# Fitting a nanobody to a carrier protein surface

The starting design is a nanobody that sits against a largely helical surface of a carrier domain-containing protein from Bacteroidota. All complexes here are modelled, and the binding outcomes are predicted from them rather than measured.

Target sequence: MTMKNQAIAIKRPLQDQIVNTISWTLNIAPQRLLPYTHFVDDLHLDDLDMMLLIAALENHLDVYLTPEQVASIETIADVTRCFSSN

Starting nanobody: QVQLVESGGGLVQTGGSLRLSCAASGRTFSIKAMGWFRQAPGKEREFVSSIRLSSGRTFYANSVKGRFTISRDNAKNTVYLQMNSLKAEDTAVYYCAARESGGFFLDREELFSYWGQGTQVTVSS

Co-folded model of the target and the binder:
């Protein structure tokens, strides 16, 4: 496997964990949680929904985001980026 | 670096109207949201209104809903705050602010990286 393939493979388990946590926390079907799905524009989450979701992810993954990281999240892919950089 | 310049402040009677403008210059392509905060003497600075620049989605403090309207002109890198039905408690220095994140918590001042010098709004009875 090349480094690019290895990086992609590593992210798939994390991406799956993230999608599952979002699906359970917010009661949203996993099929609606694609990498480019927008939390506000597509899923209509408010700040309280996001606080609940991030807290659930932080507890599950034992990784804690900065306020700036949380404020930058717009899509599902952004969540993976934020939790993988720690 | 982004610079913000407010204008439109002044003295107005209770029930009157005022329109604030905030023009952004510099690296404006990095700005995803802009907003207005205000600080009355002896009080903490408080959120007034914000707008996500990509979508135009607006947010308001409860104390100003129905009276204030935020809008944008992306071609001019400018946001406006139309203030109607002004009250004595609206007297404050109004600050324009901008941030490089467009996601969540658009009312939290600690997430705004750029600030104007402020413009005084005085509402007399």
């Amino acid at each position: 496997m090349t480094m690019k393939n290895q990086a992609i493979a590593i992210k798939r388990p994390l991406q799956d964990q993230i999608v599952n946590t979002i699906s359970w926390t917010l009661n949203i079907a996993p099929q609606r949680l694609l990498p480019y799905t927008h939390f506000v524009d597509d899923l209509h989450l408010d700040d309280l929904d996001m606080m609940l979701l991030i807290a659930a992810l932080e507890n599950h993954l034992d990784v804690y985001l900065t306020p700036e990281q949380v404020a930058s999240i717009e899509t599902i892919a952004d969540v993976t980026r934020c939790f993988s950089s720690n | 670096q982004v610079q913000l310049v407010e204008s439109g402040g002044g003295l107005v009677q209770t029930g009157g109207s005022l329109r604030l403008s905030c023009a952004a210059s510099g690296r404006t392509f990095s700005i995803k949201a802009m907003g207005w905060f205000r600080q009355a003497p002896g009080k903490e600075r408080e959120f007034v209104s914000s707008i996500r620049l990509s979508s135009g989605r607006t947010f308001y403090a409860n104390s100003v809903k129905g009276r204030f309207t935020i809008s944008r002109d992306n071609a001019k890198n400018t946001v406006y705050l139309q203030m109607n039905s002004l009250k004595a408690e609206d007297t404050a220095v109004y600050y324009c602010a901008a941030r490089e994140s467009g996601g969540f918590f658009l009312d939290r001042e600690e997430l705004f990286s750029y600030w104007g010098q402020g413009t005084q709004v005085t509402v007399s009875s």

Numbering is sequential along each chain, not by an antibody scheme, and every mutation is in the binder.

The binder's CDR3 loop sets Phe104 among target Phe39, Val40, Leu45, Asp46, Asp47 and Met50, and Phe105 against target Asp47, Met51 and Val70. From CDR2, Arg52 and Arg57 rest on target Val40. Each candidate is compared with the incumbent, the best design so far.

## Candidate 1

If the incumbent acquires Ser54Arg and Phe104Tyr, which way does predicted binding move?

Prediction: Downward, most likely. In CDR2, Ser54 has no stable contact, while Phe104 lies in a partly hydrophobic pocket. The mutations add a positive charge and a ring hydroxyl, but the candidate cannot be placed reliably, so contacts do not explain the loss.

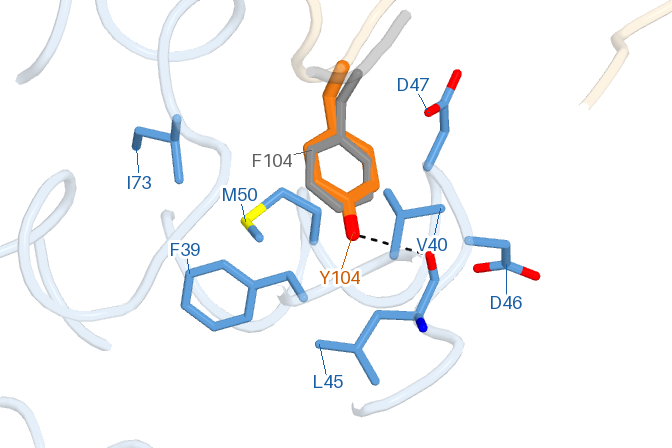
Phe104Tyr near target Phe39, Val40 and Leu45, with the old side chain gray, the new one orange and target residues blue. These views use one predicted model apiece and draw its polar contacts as dashes; only those that persist from model to model count as bonds in the text.

## Candidate 2

Does Ser101Phe with Phe105Lys favour modelled binding or disfavour it?

Prediction: Strongly disfavours it. Binder Ser101 rests on target Ala71, and Phe105 covers target Met51 and Val70. No dependable pose emerges, but charged lysine plausibly suits that nonpolar patch poorly, and a ring at 101 may crowd the loop.

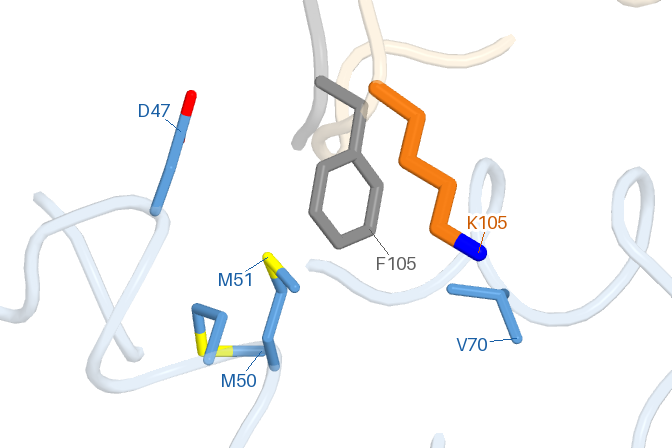
Phe105Lys beside target Asp47, Met51 and Val70.

## Candidate 3

Does Phe104Thr with Leu111Asn hurt or help predicted binding?

Prediction: Hurts, badly. Threonine is too short to replace the ring in its pocket, and asparagine puts a polar group where Leu111 meets target Pro67 and Ala71. Lost hydrophobic packing at either site could be responsible, though the new arrangement is uncertain.

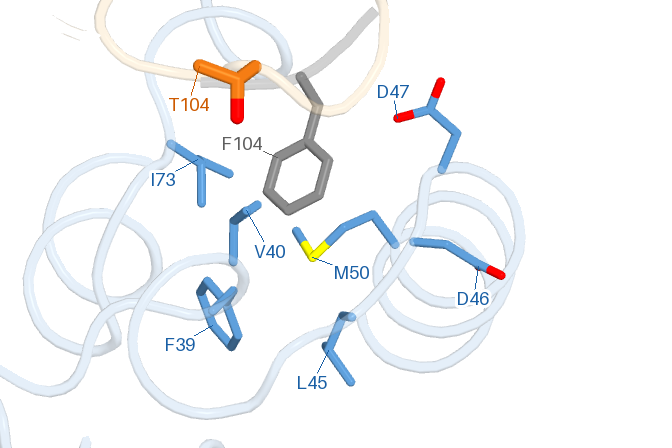
Phe104Thr among target Phe39, Val40, Leu45 and Met50.

## Candidate 4

Is the variant with Gly102Ala and Phe104Thr expected to keep, gain or lose binding?

Prediction: Likely to lose a great deal. The pocket again gives up its ring, while Gly102, which only grazes target Ala71 and Glu74, gains a methyl group that may restrict the loop's turn. Modelling gives no trustworthy placement.

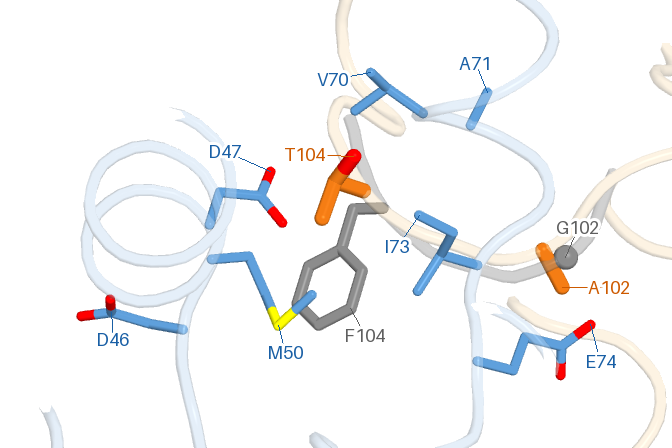
Phe104Thr and Gly102Ala with target Asp47, Met50, Ala71 and Glu74.

## Candidate 5

Would you expect Arg52Ser with Phe105Trp to destabilise the complex?

Prediction: Yes, the complex is likely destabilised. Ser52 loses the arginine's contact with target Val40. Trp105 keeps target Asp47 and Val70 and reaches Pro67, but gives up Met51 and the backbone hydrogen bond to Asp47. Elsewhere, binder Leu111 leaves target Ala71, while binder Ser54 gains a hydrogen bond to target Glu74. The interface seems to shift, costing more than the new contacts repay.

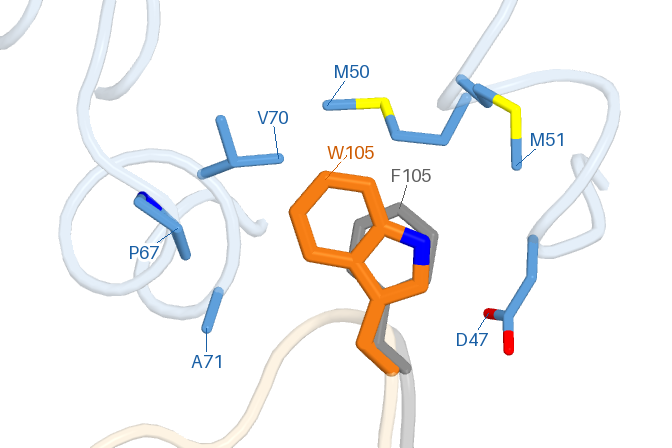
Phe105Trp beside target Asp47, Met51, Pro67 and Val70.

## Candidate 6

If the incumbent takes on Ser101Gly and Phe105Trp, where does predicted binding go?

Prediction: Steeply downward, most likely. Glycine removes the side chain touching target Ala71 and may loosen the loop, while tryptophan may be too bulky for the patch at target Met51. This time the binder's position is unresolved.

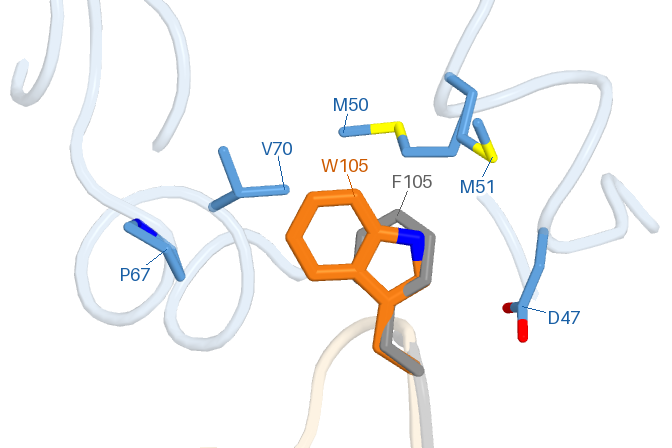
Phe105Trp with target Met50, Met51 and Pro67.

## Candidate 7

Do Gly102Arg and Phe104Asp favour or disfavour computed binding?

Prediction: They disfavour it heavily. Aspartate replaces the ring with a negative charge near target Asp46 and Asp47, which could add repulsion to lost packing. Arginine also removes glycine's flexibility. Both readings are inferences, since no reliable pose results.

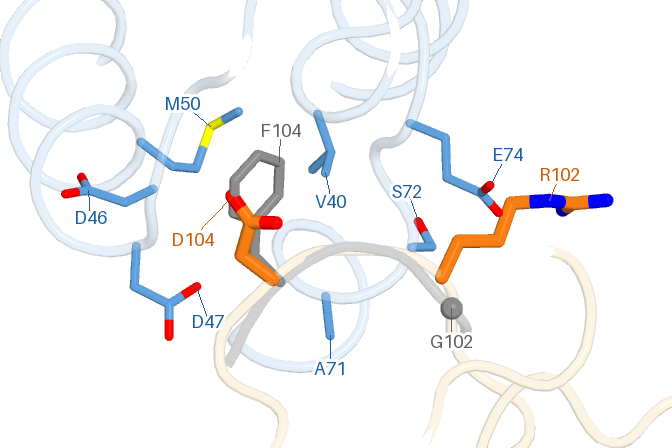
Phe104Asp and Gly102Arg, laid onto the incumbent's pose, near target Asp46, Asp47 and Glu74.

## Candidate 8

Does combining Gly102Ala with Arg108Tyr hurt or help modelled binding?

Prediction: Hurts, severely. Both original residues make only glancing contact, Gly102 with target Ala71 and Glu74, and Arg108 with target Met51. Those contacts hardly explain so large a loss, and the candidate has no settled placement. Altered loop shape is one possibility.

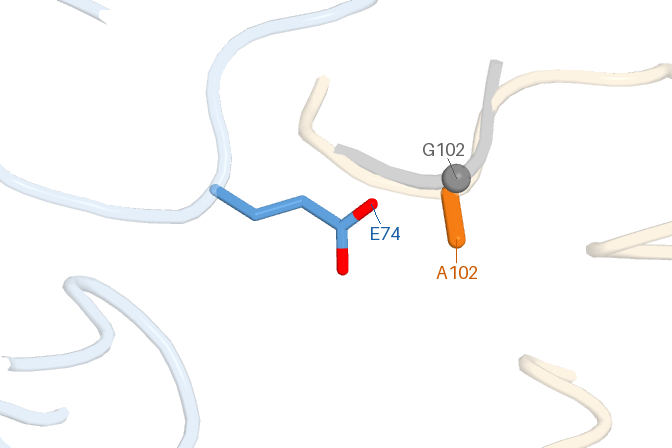
Gly102Ala beside target Glu74.

## Candidate 9

Should the variant with Gly102Ala and Phe105Trp be expected to keep, gain or lose binding?

Prediction: Likely to lose much of it. The pose is uncertain, but a stiffer turn and a larger ring could each disturb how binder position 105 meets target Asp47, Met51 and Val70.

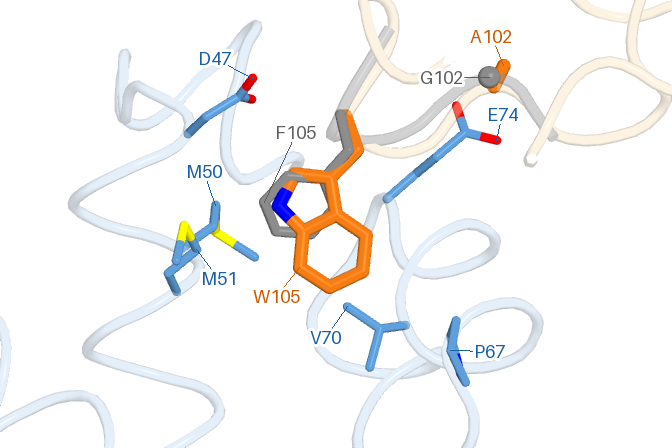
Phe105Trp and Gly102Ala with target Asp47, Met51, Val70 and Glu74.

## Candidate 10

Would you expect Gly103Val with Phe105Glu to destabilise the complex?

Prediction: Yes, probably greatly. Binder Gly103 forms a backbone-to-backbone hydrogen bond with target Ala71, a close approach that branched valine may obstruct. Glutamate trades the ring at 105 for a like charge beside target Asp47. No secure model separates these effects.

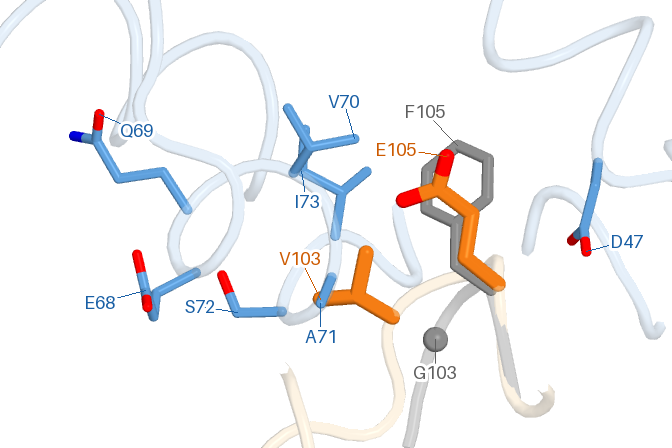
Phe105Glu and Gly103Val, overlaid on the incumbent's pose, near target Asp47, Val70 and Ala71.

## Candidate 11

Supposing the incumbent acquires Arg57Val and Gly102Lys, which way does computed binding move?

Prediction: Far downward, most likely. Valine shortens the side chain that reaches target Val40. Lysine might seem a partner for target Glu74, but no credible pose supports that pairing, and glycine's backbone freedom may matter more.

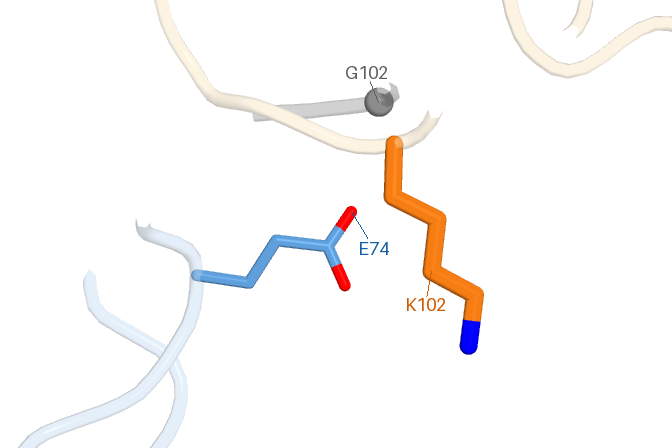
Gly102Lys beside target Glu74.

## Candidate 12

Does Ser101Val with Phe104Pro favour predicted binding or disfavour it?

Prediction: Disfavours it. Valine adds branching beside target Ala71, while proline constrains the backbone and lacks phenylalanine's reach toward target Phe39 and Leu45. An underfilled pocket is a reasonable guess, although the geometry remains unclear.

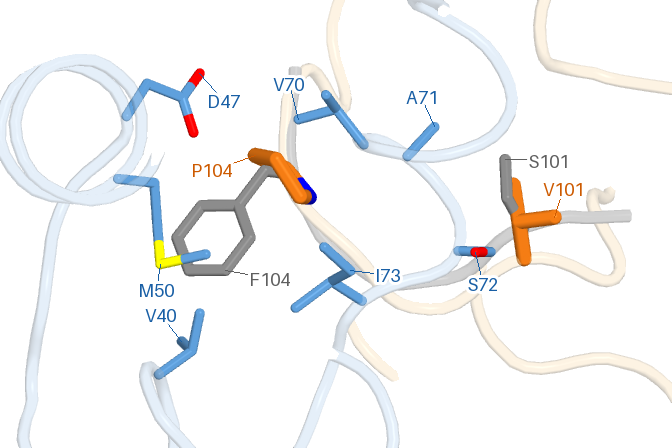
Phe104Pro and Ser101Val with target Val40, Met50 and Ala71.

## Candidate 13

Do Arg99Ile and Phe105His hurt or help expected binding?

Prediction: They hurt it greatly. Binder Arg99 only brushes target Ala71, though it may support the loop. Histidine keeps a ring at 105, but a smaller, more polar one that probably suits target Met51 and Val70 less well. The new contacts cannot be assigned.

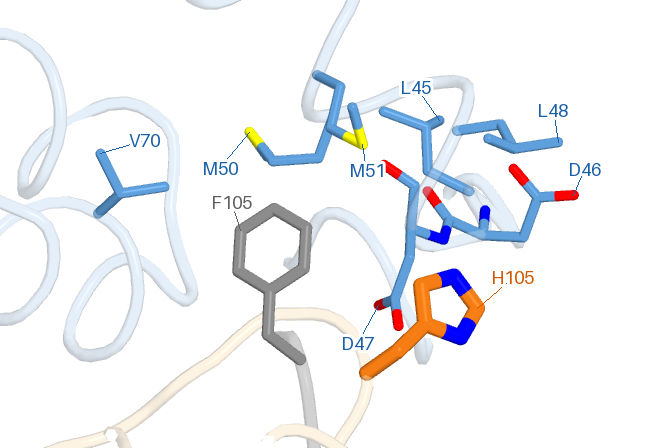
Phe105His, superimposed on the incumbent's pose, near target Asp47, Met51 and Val70.

## Candidate 14

Is the variant carrying Ser101Phe and Gly103Arg expected to keep, gain or lose binding?

Prediction: Likely to lose it by a wide margin. Both small binder residues lie against target Ala71, so bulky replacements may push the loop away and break the backbone hydrogen bond. No convincing placement appears.

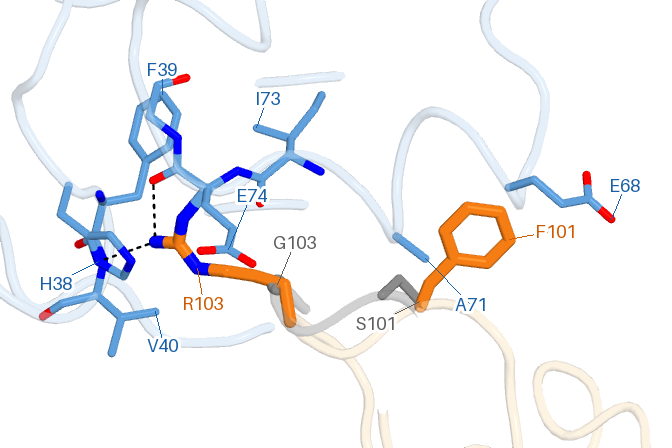
Gly103Arg and Ser101Phe with target Phe39, Ala71, Ile73 and Glu74.

## Candidate 15

Would you expect Ser54Arg with Arg57Ser to destabilise the complex?

Prediction: No, the complex is likely stabilised. Position 54 has no persistent contact before or after, and Ser57 gives up the packing against target Val40, merely skimming Asp41. These contacts do not explain the gain, though relocating a positive charge within CDR2 may suit the acidic surface. Both mutations pass into the new incumbent.

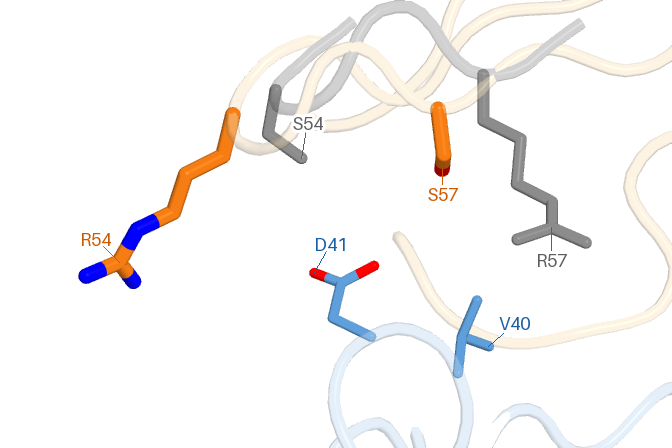
Arg57Ser and Ser54Arg with target Val40 and Asp41.

## Candidate 16

If this incumbent acquires Phe104Tyr and Phe112Tyr, which way does predicted binding move?

Prediction: Upward, most likely. Tyr104 keeps the ring's packing and adds hydrogen bonds to the backbone of target Phe39, Val40 and Leu45. Position 112 has no lasting contact either way, so the hydroxyl at 104 is the likelier contributor, although it is not tested alone. Phe104Tyr also appears in the losing first candidate, which retains Arg57 and Phe112, so context seems to matter. Both tyrosines are carried forward.

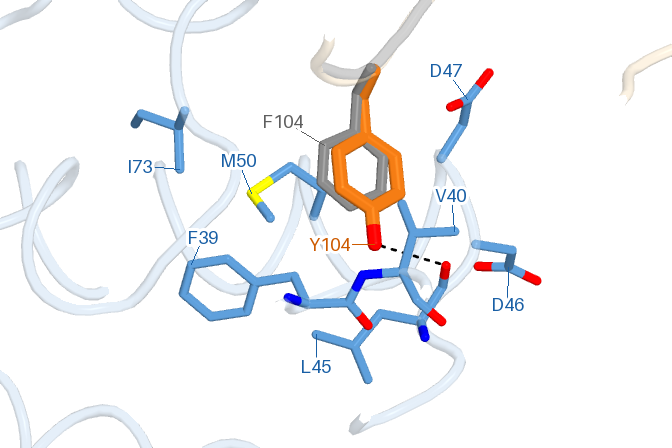
Phe104Tyr among target Phe39, Val40, Leu45 and Met50.

## Candidate 17

Does Arg54Ser with Gly103Tyr favour modelled binding or disfavour it?

Prediction: Sharply disfavours it. In the current incumbent, Arg54 hydrogen-bonds to target His38 and forms a salt bridge with Asp41. Serine removes that charge, while tyrosine at 103 may disrupt the backbone bond to target Ala71. With the pose undetermined, either could be responsible, and the incumbent stays.

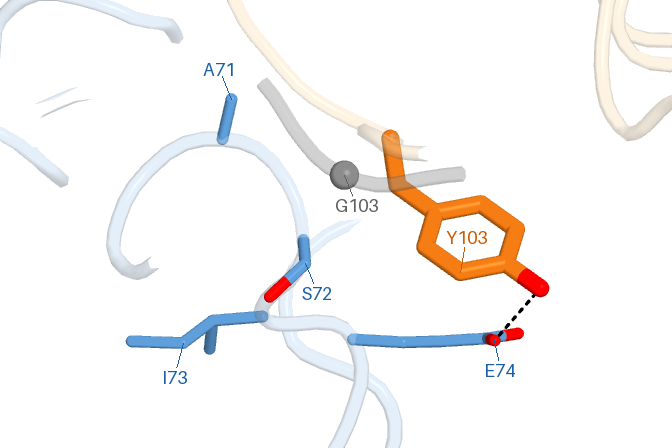
Gly103Tyr beside target Ala71, Ser72, Ile73 and Glu74.

## Candidate 18

Does Arg108Asn hurt or help predicted binding?

Prediction: Helps. Arg108 only grazes target Met51, and Asn108 makes no consistent contact. The new interactions appear elsewhere, as binder Arg54 settles against target His38 and gains a salt bridge with Glu74. This lone mutation earns the credit and is kept; perhaps its shorter, neutral side chain lets the nanobody seat itself better.

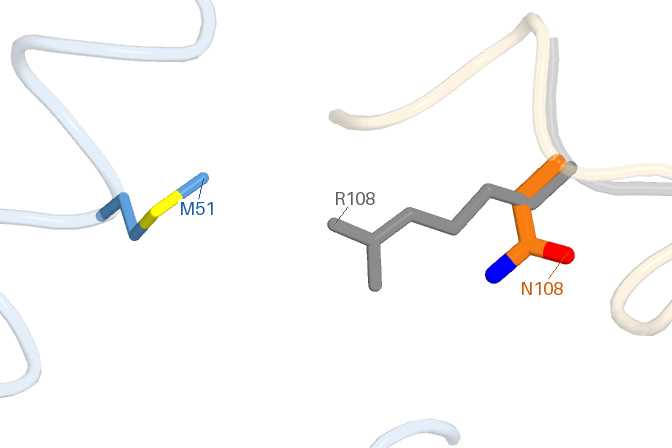
Arg108Asn near target Met51.

## The resulting design

Candidate 18 is the best overall and is predicted to bind far better than the start. It carries Ser54Arg, Arg57Ser, Phe104Tyr, Arg108Asn and Phe112Tyr, and its interface is modelled with confidence.

Final sequence: QVQLVESGGGLVQTGGSLRLSCAASGRTFSIKAMGWFRQAPGKEREFVSSIRLRSGSTFYANSVKGRFTISRDNAKNTVYLQMNSLKAEDTAVYYCAARESGGYFLDNEELYSYWGQGTQVTVSS

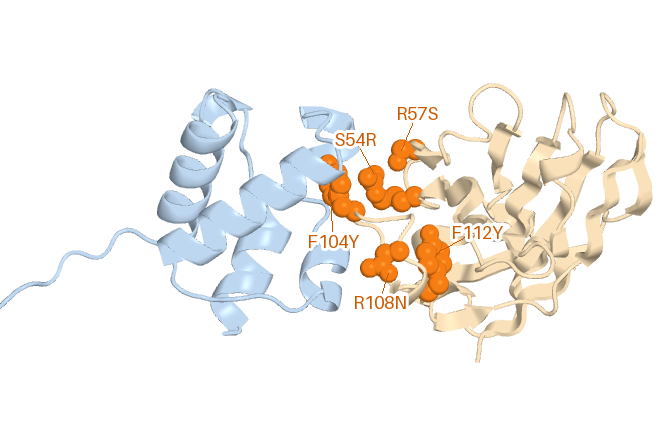
The whole final complex, with the target pale blue, the binder pale orange and side chains that differ from the start as orange spheres.

## What this target wants

The predictions favour neighbouring aromatic residues in the binder's CDR3. Tyr104 fills the pocket around target Phe39, Val40, Leu45 and Met50 while bonding to its backbone. Phe105 covers target Met50, Met51 and Val70, and its backbone bonds to Asp47. Small residues appear to suit binder positions 101 to 103, letting the loop approach target Ala71, which the binder's hydrophobic Leu111 also touches.

In CDR2, the favoured arrangement keeps Arg52 on target Val40 and combines Ser57 with Arg54, which reaches target His38, Asp41 and Glu74. At the interface edge, asparagine is preferred to arginine at binder position 108.

The predictions argue against replacing binder Gly102 or Gly103, removing the aromatic ring at 104, or making 105 charged, more polar or larger. Each of those changes is tested only alongside another mutation, so these cautions rest on recurring patterns rather than isolated effects.